Researcher: The target is a conjugal transfer protein from Gammaproteobacteria.

Target sequence: MKRKLALIAVTAILSIQPAHAKDACKTVLCMAGMVQGAGVVSGCSGAVGDYFSIIKFKNGKFSPSRTASARGSFLNSCPSHSGWASTINSQYGRMRSFGF

Starting minibinder: SMEELLAEIFANIYIKGRKKGKTFEEIISKLRNILKSIEDIDKEKFIKSVKKLSSKINYQIYEDILKIIKRIKQ

A model of the two together, with the target as the first chain:
Amino acid sequence: MKRKLALIAVTAILSIQPAHAKDACKTVLCMAGMVQGAGVVSGCSGAVGDYFSIIKFKNGKFSPSRTASARGSFLNSCPSHSGWASTINSQYGRMRSFGF
Amino acid sequence: SMEELLAEIFANIYIKGRKKGKTFEEIISKLRNILKSIEDIDKEKFIKSVKKLSSKINYQIYEDILKIIKRIKQ
Repeated sequence: MKRKLALIAVTAILSIQPAHAKDACKTVLCMAGMVQGAGVVSGCSGAVGDYFSIIKFKNGKFSPSRTASARGSFLNSCPSHSGWASTINSQYGRMRSFGF
Repeated sequence: SMEELLAEIFANIYIKGRKKGKTFEEIISKLRNILKSIEDIDKEKFIKSVKKLSSKINYQIYEDILKIIKRIKQ
């Protein structure tokens, strides 16, 4: 049981381990484009889907606040672009699904 | 690649903005906002990606996007 090596190592930096997961920086780019009016460009459908596939429940019911939190944490894992997370989430973070 | 995605995003914002009557400066503001969030983009690869789009969009739109990129770099 170690303390955080801070390094780490784990550091996200390298941690591409969660990289088998969704690509946070690609998702930030694609969602920022949506906020700015680009729509879902052809290379963005997977990344947009990854954002909306993050869904949280409380007591068996969809939780908009927990969902927005989880989506924000995902976007903030992109180290260079955390400022977009709040803007993206204010528009999309509490939605159960995309498709107005 | 991120550069190719950014190029497609730029083109879509420009084309849709012009269809909606937005001014050149309004479109530049939107594109600059996106660039602020993406500091890791290889600008030469991005410009090459915009050039690849020239076969899919008319030449004047391509030239306008290049002018926008130059102004943002200032």

Modeller: All structures and effects on binding here are computed, not measured.

Researcher: The first trial makes the binder mutations Gly17→Gln and Ile38→Phe. What happens?

Modeller: The calculation favors the pair, which becomes the current lead. In a binder loop, Ile38 rests against target Leu29, while the larger Phe38 also reaches target Val28. In helix 1, Gln17 grazes target Gln36 and Gly37, where glycine has no lasting contact. Fuller hydrophobic coverage may explain the gain, though either mutation could contribute.

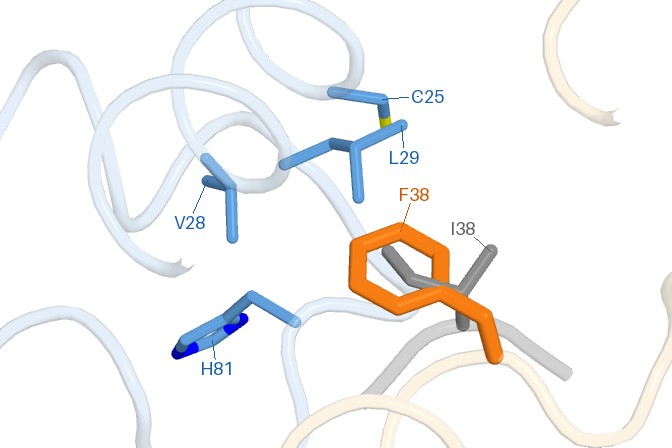
Ile38→Phe, with the old side chain gray, the new one orange, and target Cys25, Val28, Leu29 and His81 blue. In every panel, a dashed line is a polar contact in that particular model; the text follows the consensus of the predictions, so the two can differ.

Researcher: What about Ile9→Phe in helix 1 with Lys30→Leu in helix 2?

Modeller: That design is far less likely to bind, by the model. In the current lead, binder Ile9 sits against target Leu29 and Val41, and binder Lys30 against target Gln36. The variant cannot be placed reliably, so crowding by the new ring is only a guess.

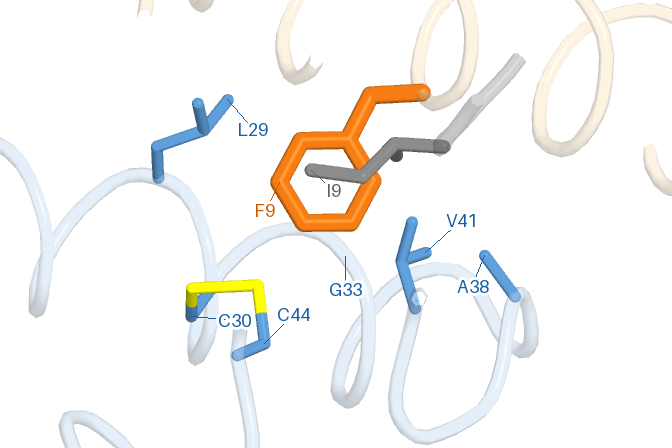
Ile9→Phe near target Leu29, Gly33 and Val41.

Researcher: And Glu8→His, Ile9→Tyr and Gln17→Ser, all in helix 1?

Modeller: They are strongly disfavored by the calculation, with no dependable pose. The glutamate that hydrogen-bonds to target Ser42 is gone, as is the glutamine near target Gly37. Another ring at binder position 9 suggests limited room beside target Leu29 and Val41, but this trial cannot separate the effects.

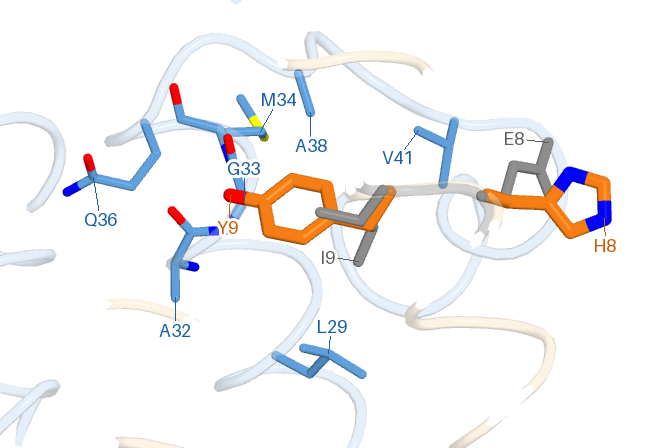
Ile9→Tyr and Glu8→His, laid onto the earlier design's pose, near target Leu29, Gly33 and Val41.

Researcher: How do Ile9→Lys and Phe38→Tyr fare?

Modeller: By the model, binding is much less likely, and the new contacts are again uncertain. Both original side chains lie against target Leu29. Bringing a charge and a hydroxyl to that hydrophobic surface is probably costly, since polar groups give up water when buried.

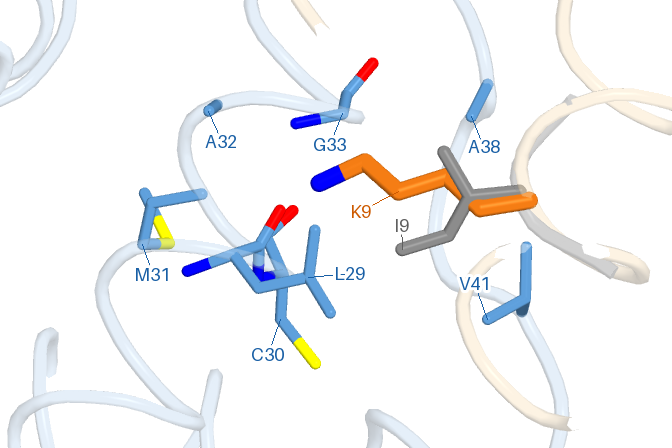
Ile9→Lys, laid onto the earlier design's pose, near target Leu29, Gly33 and Val41.

Researcher: What do Leu5→Ile and Ile9→Leu do in helix 1?

Modeller: The calculation disfavors them. Binder residue 5 keeps target Lys26 and Leu29 but trades Gly43 and Cys44 for Cys30. Binder Leu9 adds target Gly33 to the isoleucine's partners, while binder Glu8 loses its hydrogen bond to target Ser42. Size is unchanged, so branching seems to matter to how this helix sits.

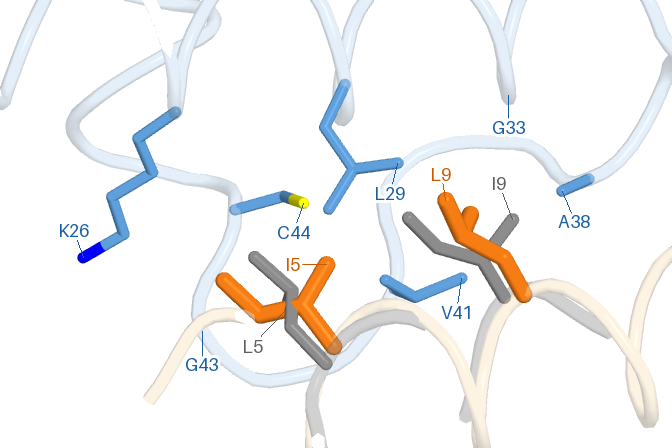
Leu5→Ile and Ile9→Leu among target Lys26, Leu29, Gly33, Val41, Gly43 and Cys44.

Researcher: Next come Lys16→Arg in helix 1 and Asn33→Lys in helix 2.

Modeller: This variant is more likely to bind, by the model, and becomes the current lead. Binder Arg16 keeps the lysine's contact with target Ala38 and adds a hydrogen bond to its backbone. Binder residue 33 only brushes target Gln36 and Trp84 either way, but binder Lys30 gains a backbone hydrogen bond to Gln36. Either new bond could help.

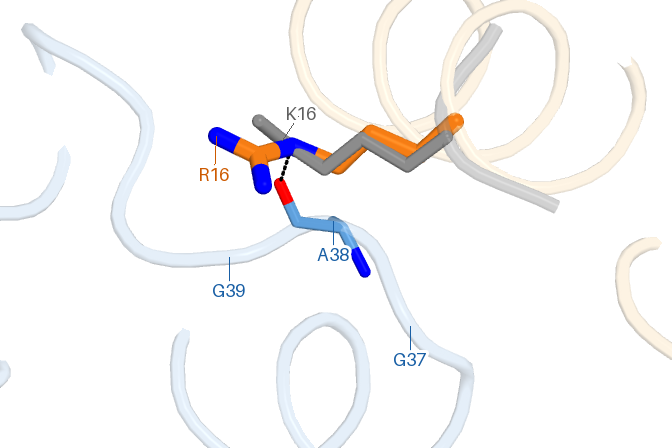
Lys16→Arg beside target Gly37, Ala38 and Gly39.

Researcher: What about Lys33→Asn with Asp40→Gly in the loop?

Modeller: The pair is disfavored by the calculation. Binder residue 33 keeps its faint contacts, but the backbone bond from binder Lys30 to target Gln36 disappears. Glycine also gives up the aspartate's light touch on target His81 and may loosen the loop.

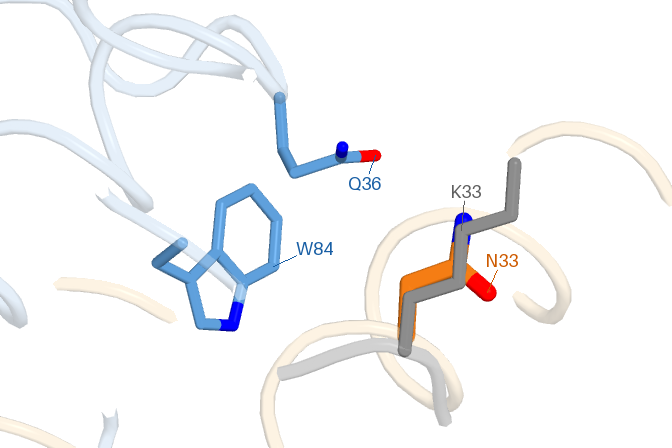
Lys33→Asn beside target Gln36 and Trp84.

Researcher: And Lys33→Tyr with Phe38→Lys?

Modeller: Binding becomes far less likely, by the model. Binder Tyr33 settles against target Trp84, but binder Lys30 loses its backbone bond. Binder Phe38 covers target Val28, Leu29 and His81 in the current lead, whereas lysine merely skims Leu29 and Ser80. Lost hydrophobic packing plausibly outweighs anything the tyrosine adds.

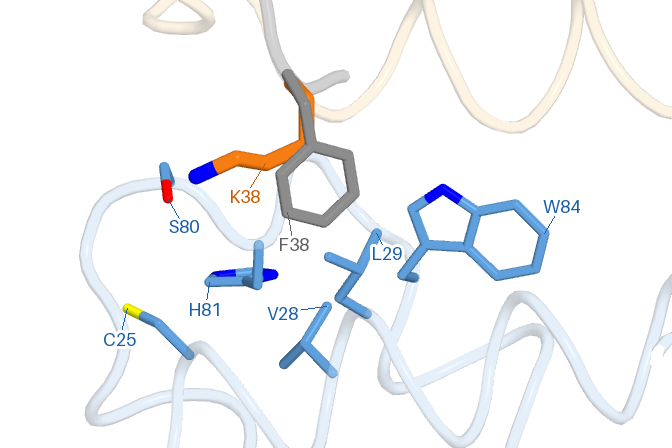
Phe38→Lys near target Val28, Leu29, Ser80 and His81.

Researcher: How does helix 1 take Glu8→Pro and Ile13→Met?

Modeller: The calculation heavily disfavors them. Binder Pro8 loses the hydrogen bond to target Ser42 and hardly reaches Val41. Binder Met13 keeps target Gln36 but drops Ala38, and binder Lys30 loses its backbone bond. Proline lacks an amide hydrogen, so it may also distort the helix.

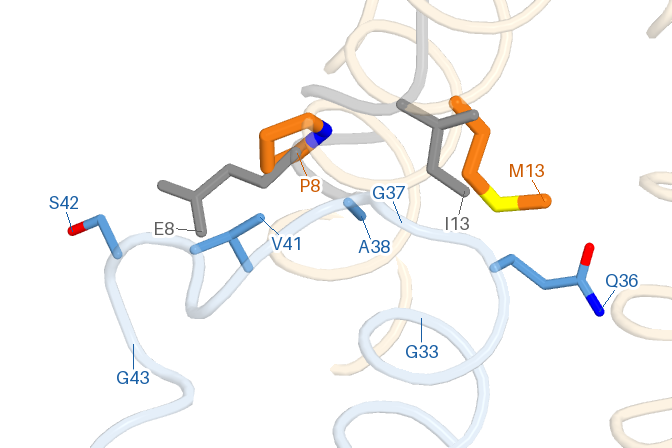
Ile13→Met and Glu8→Pro near target Gln36, Ala38, Val41 and Ser42.

Researcher: What if Gln17→Gly and Lys33→Asn restore two starting residues?

Modeller: The design is less likely to bind, by the model. Binder residue 17 loses its light contact with target Gln36 and Gly37, while residue 33 stays marginal. As in the earlier return to asparagine, binder Lys30 loses its backbone bond, suggesting that Lys33 helps indirectly.

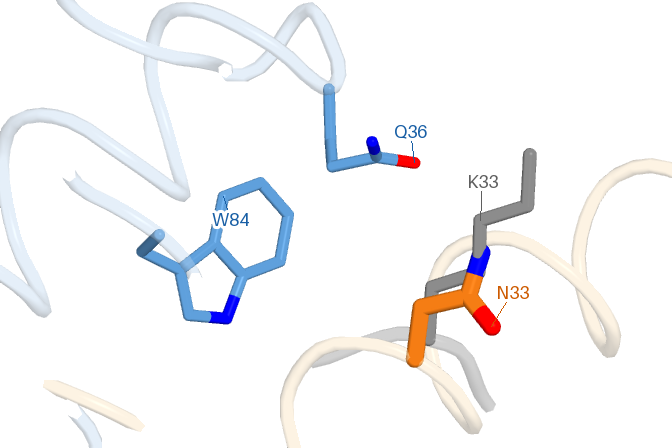
Lys33→Asn with target Gln36 and Trp84.

Researcher: The next trial pairs Glu8→Tyr with Phe38→Asn.

Modeller: It is disfavored by the calculation. Binder Tyr8 leans on target Ser42 without the hydrogen bond and leaves Val41. Small, polar Asn38 retains only a trace of the ring's packing, at target Leu29. Binder Met2 also loses target Cys25, and binder Lys30 its backbone bond, so the cost is probably shared.

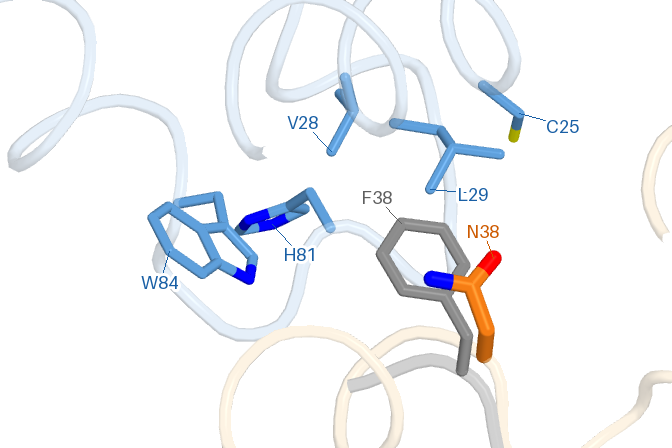
Phe38→Asn near target Cys25, Val28, Leu29 and His81.

Researcher: What about the loop mutations Lys22→Leu and Glu39→Pro?

Modeller: The calculation favors them, and both join the current lead. Neither position has a lasting target contact before or after, so contacts do not explain the gain. Proline might stiffen the loop beside binder Phe38, but that is conjecture.

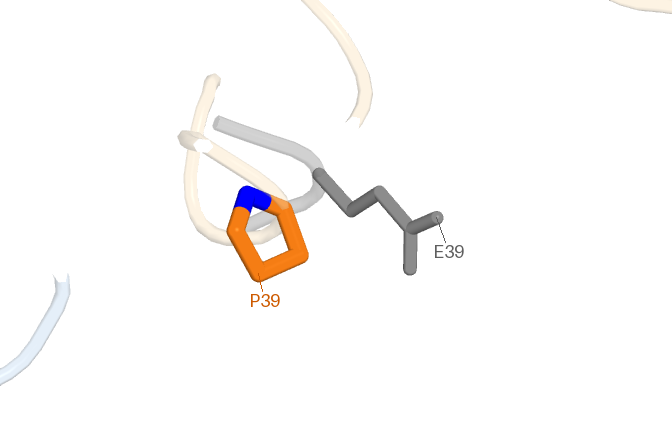
Glu39→Pro, with no target residue close enough to be drawn.

Researcher: And Ile9→Val with Ser37→Gly in helix 2?

Modeller: The variant is about as likely to bind, by the model, so the current lead stays. Binder Val9 keeps target Leu29 but loses Val41. Binder Gly37 exchanges the serine's hydrogen bond to target Trp84 for glancing contacts with Ser80, His81, Ser82 and Trp84. A new backbone bond from binder Lys33 to that tryptophan may compensate.

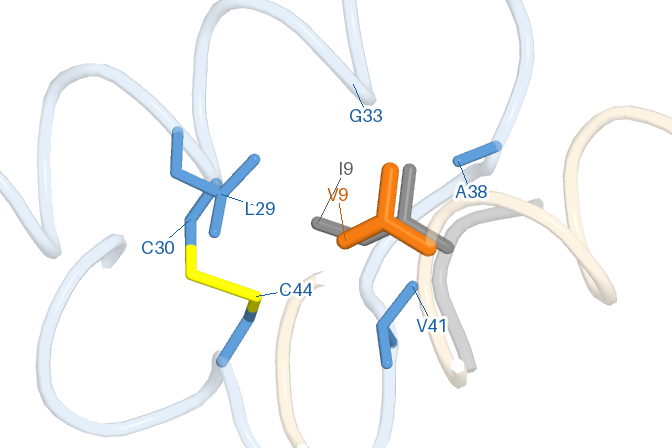
Ile9→Val near target Leu29, Gly33 and Val41.

Researcher: How do Asn12→Met in helix 1 and Ser37→Gln compare?

Modeller: They make binding less likely, by the model. Binder residue 12 meets target Ala38 and Val41 either way. Binder Gln37 lies against target Ser82 and Trp84 without the serine's hydrogen bond, and binder Glu8 loses its bond to target Ser42. The added packing apparently cannot replace those bonds.

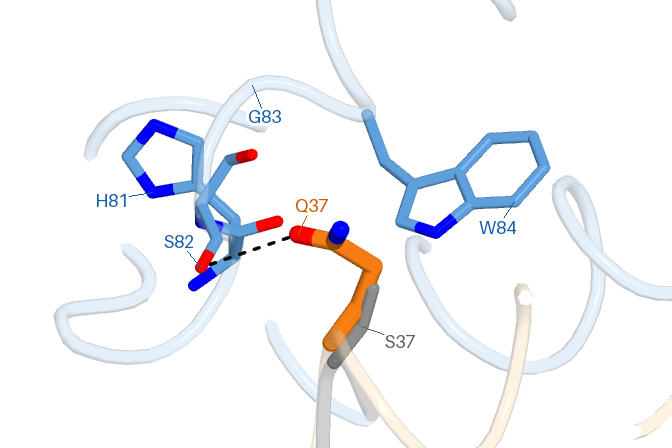
Ser37→Gln beside target His81, Ser82, Gly83 and Trp84.

Researcher: What happens with Ile13→Phe and Gln17→Ala?

Modeller: The calculation disfavors the combination. In the current lead, binder Gln17 now hydrogen-bonds to the backbone of target Gly37, which alanine's side chain cannot do. Binder Phe13 meets the same target Gln36 and Ala38 as isoleucine, while binder Asn12 loses Ala38, perhaps because the ring holds it away.

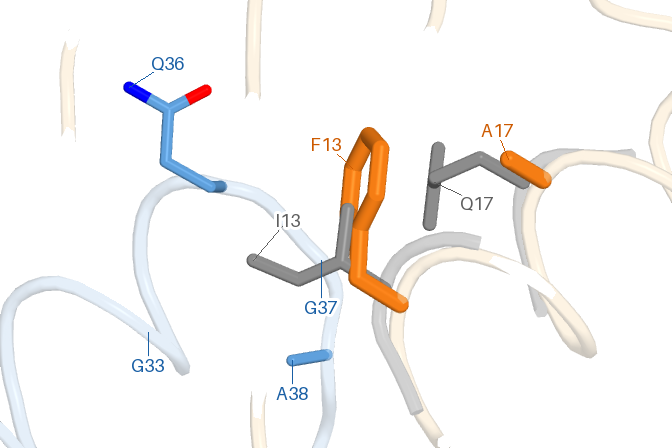
Ile13→Phe and Gln17→Ala near target Gln36, Gly37 and Ala38.

Researcher: And Arg16→Lys with Glu63→Ile in helix 4?

Modeller: The calculation has no clear preference, so neither is kept. Binder Lys16 loses packing on target Ala38 but preserves the hydrogen bond to its backbone, and binder residue 63 makes no steady contact either way. Either basic side chain seems adequate at position 16.

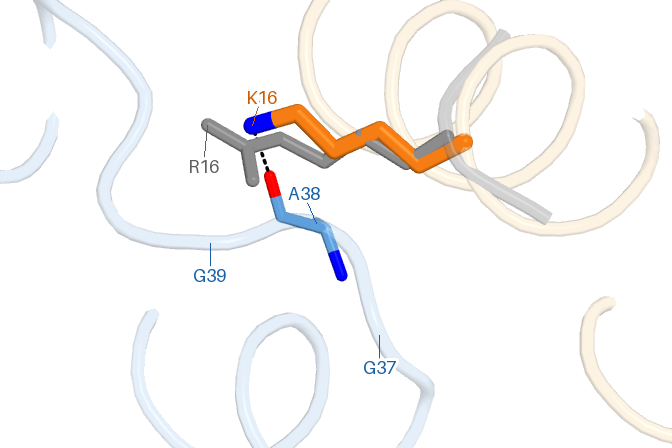
Arg16→Lys beside target Gly37, Ala38 and Gly39.

Researcher: What about Leu6→Asp in helix 1 with Lys30→Gln?

Modeller: By the model, this design is less likely to bind. Binder residue 30 still touches and hydrogen-bonds to target Gln36, but Asp6 puts a charge where leucine meets target Leu29, a likely penalty. Packing also shifts: binder Ile9 gains target Lys26, Cys30 and Gly43, binder Met2 loses target Lys26 and Leu29, and binder Leu5 loses target Gly43.

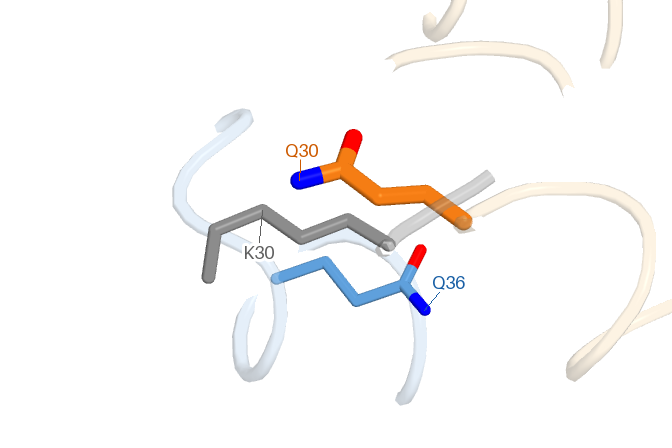
Lys30→Gln beside target Gln36.

Researcher: How do Ala11→Val and Ile13→Val in helix 1 fare with Lys73→Ala in helix 4?

Modeller: They are favored by the calculation, and all enter the current lead. Binder Val13 keeps target Gln36 and Ala38, while binder residues 11 and 73 remain off the interface. Binder Ile9 gains target Gly33, though binder Phe38 loses target Val28. A smaller residue 13 may let helix 1 sit closer, but its effect is not isolated.

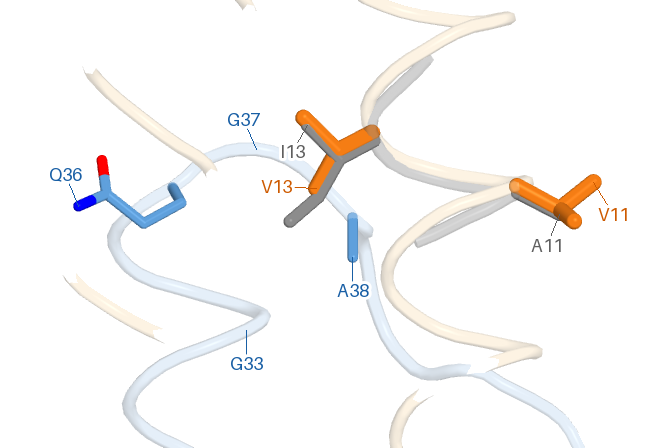
Ile13→Val and Ala11→Val, with target Gly33, Gln36, Gly37 and Ala38.

Researcher: And Val13→Ile with Gln17→His?

Modeller: That pair is disfavored by the calculation. Binder residue 13 keeps its partners. Binder His17 rests on target Gly37 and hydrogen-bonds to the backbone of Gln36 instead of Gly37. Binder Phe38 regains target Val28, but binder Lys30 loses its backbone bond. This fits a preference for valine, although histidine could be responsible.

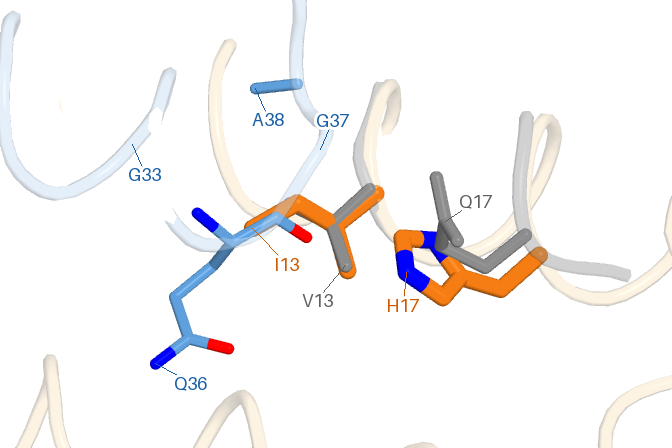
Val13→Ile and Gln17→His near target Gln36, Gly37 and Ala38.

Researcher: Which design is best overall?

Modeller: The one carrying Ala11→Val, Ile13→Val, Lys16→Arg, Gly17→Gln, Lys22→Leu, Asn33→Lys, Ile38→Phe, Glu39→Pro and Lys73→Ala. By the model, it is far more likely to bind than the starting design, and its interface is confidently predicted.

Final sequence: SMEELLAEIFVNVYIRQRKKGLTFEEIISKLRKILKSFPDIDKEKFIKSVKKLSSKINYQIYEDILKIIKRIAQ

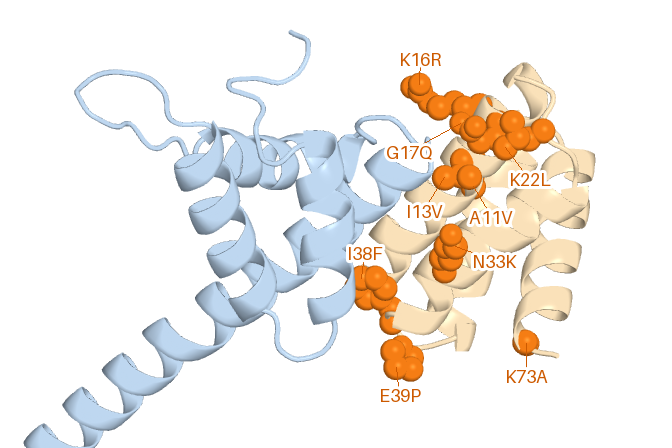
The final complex, with the target pale blue, the binder pale orange, and side chains that differ from the start as orange spheres.

Researcher: So what does this target want from a binder?

Modeller: The predictions favor hydrophobic cover around target Leu29, supplied by binder Met2, Leu6, Ile9 and Phe38, with Leu5 alongside. Position 9 appears to suit a beta-branched side chain, isoleucine or perhaps valine, and position 38 a nonpolar ring. A compact residue such as valine at binder position 13 suits target Gln36 and Ala38.

Around that core, they favor hydrogen bonds from binder Glu8 to target Ser42, binder Ser37 to target Trp84, and binder Lys30 to target Gln36, the last possibly supported by binder Lys33. The target's loop offers backbone partners: Ala38 for arginine or lysine at binder position 16, and Gly37 for binder Gln17.

They disfavor designs with rings, lysine or leucine at binder position 9, aspartate at 6, lysine or asparagine at 38, or proline at 8. Every trial combines mutations, so these individual preferences remain inferences.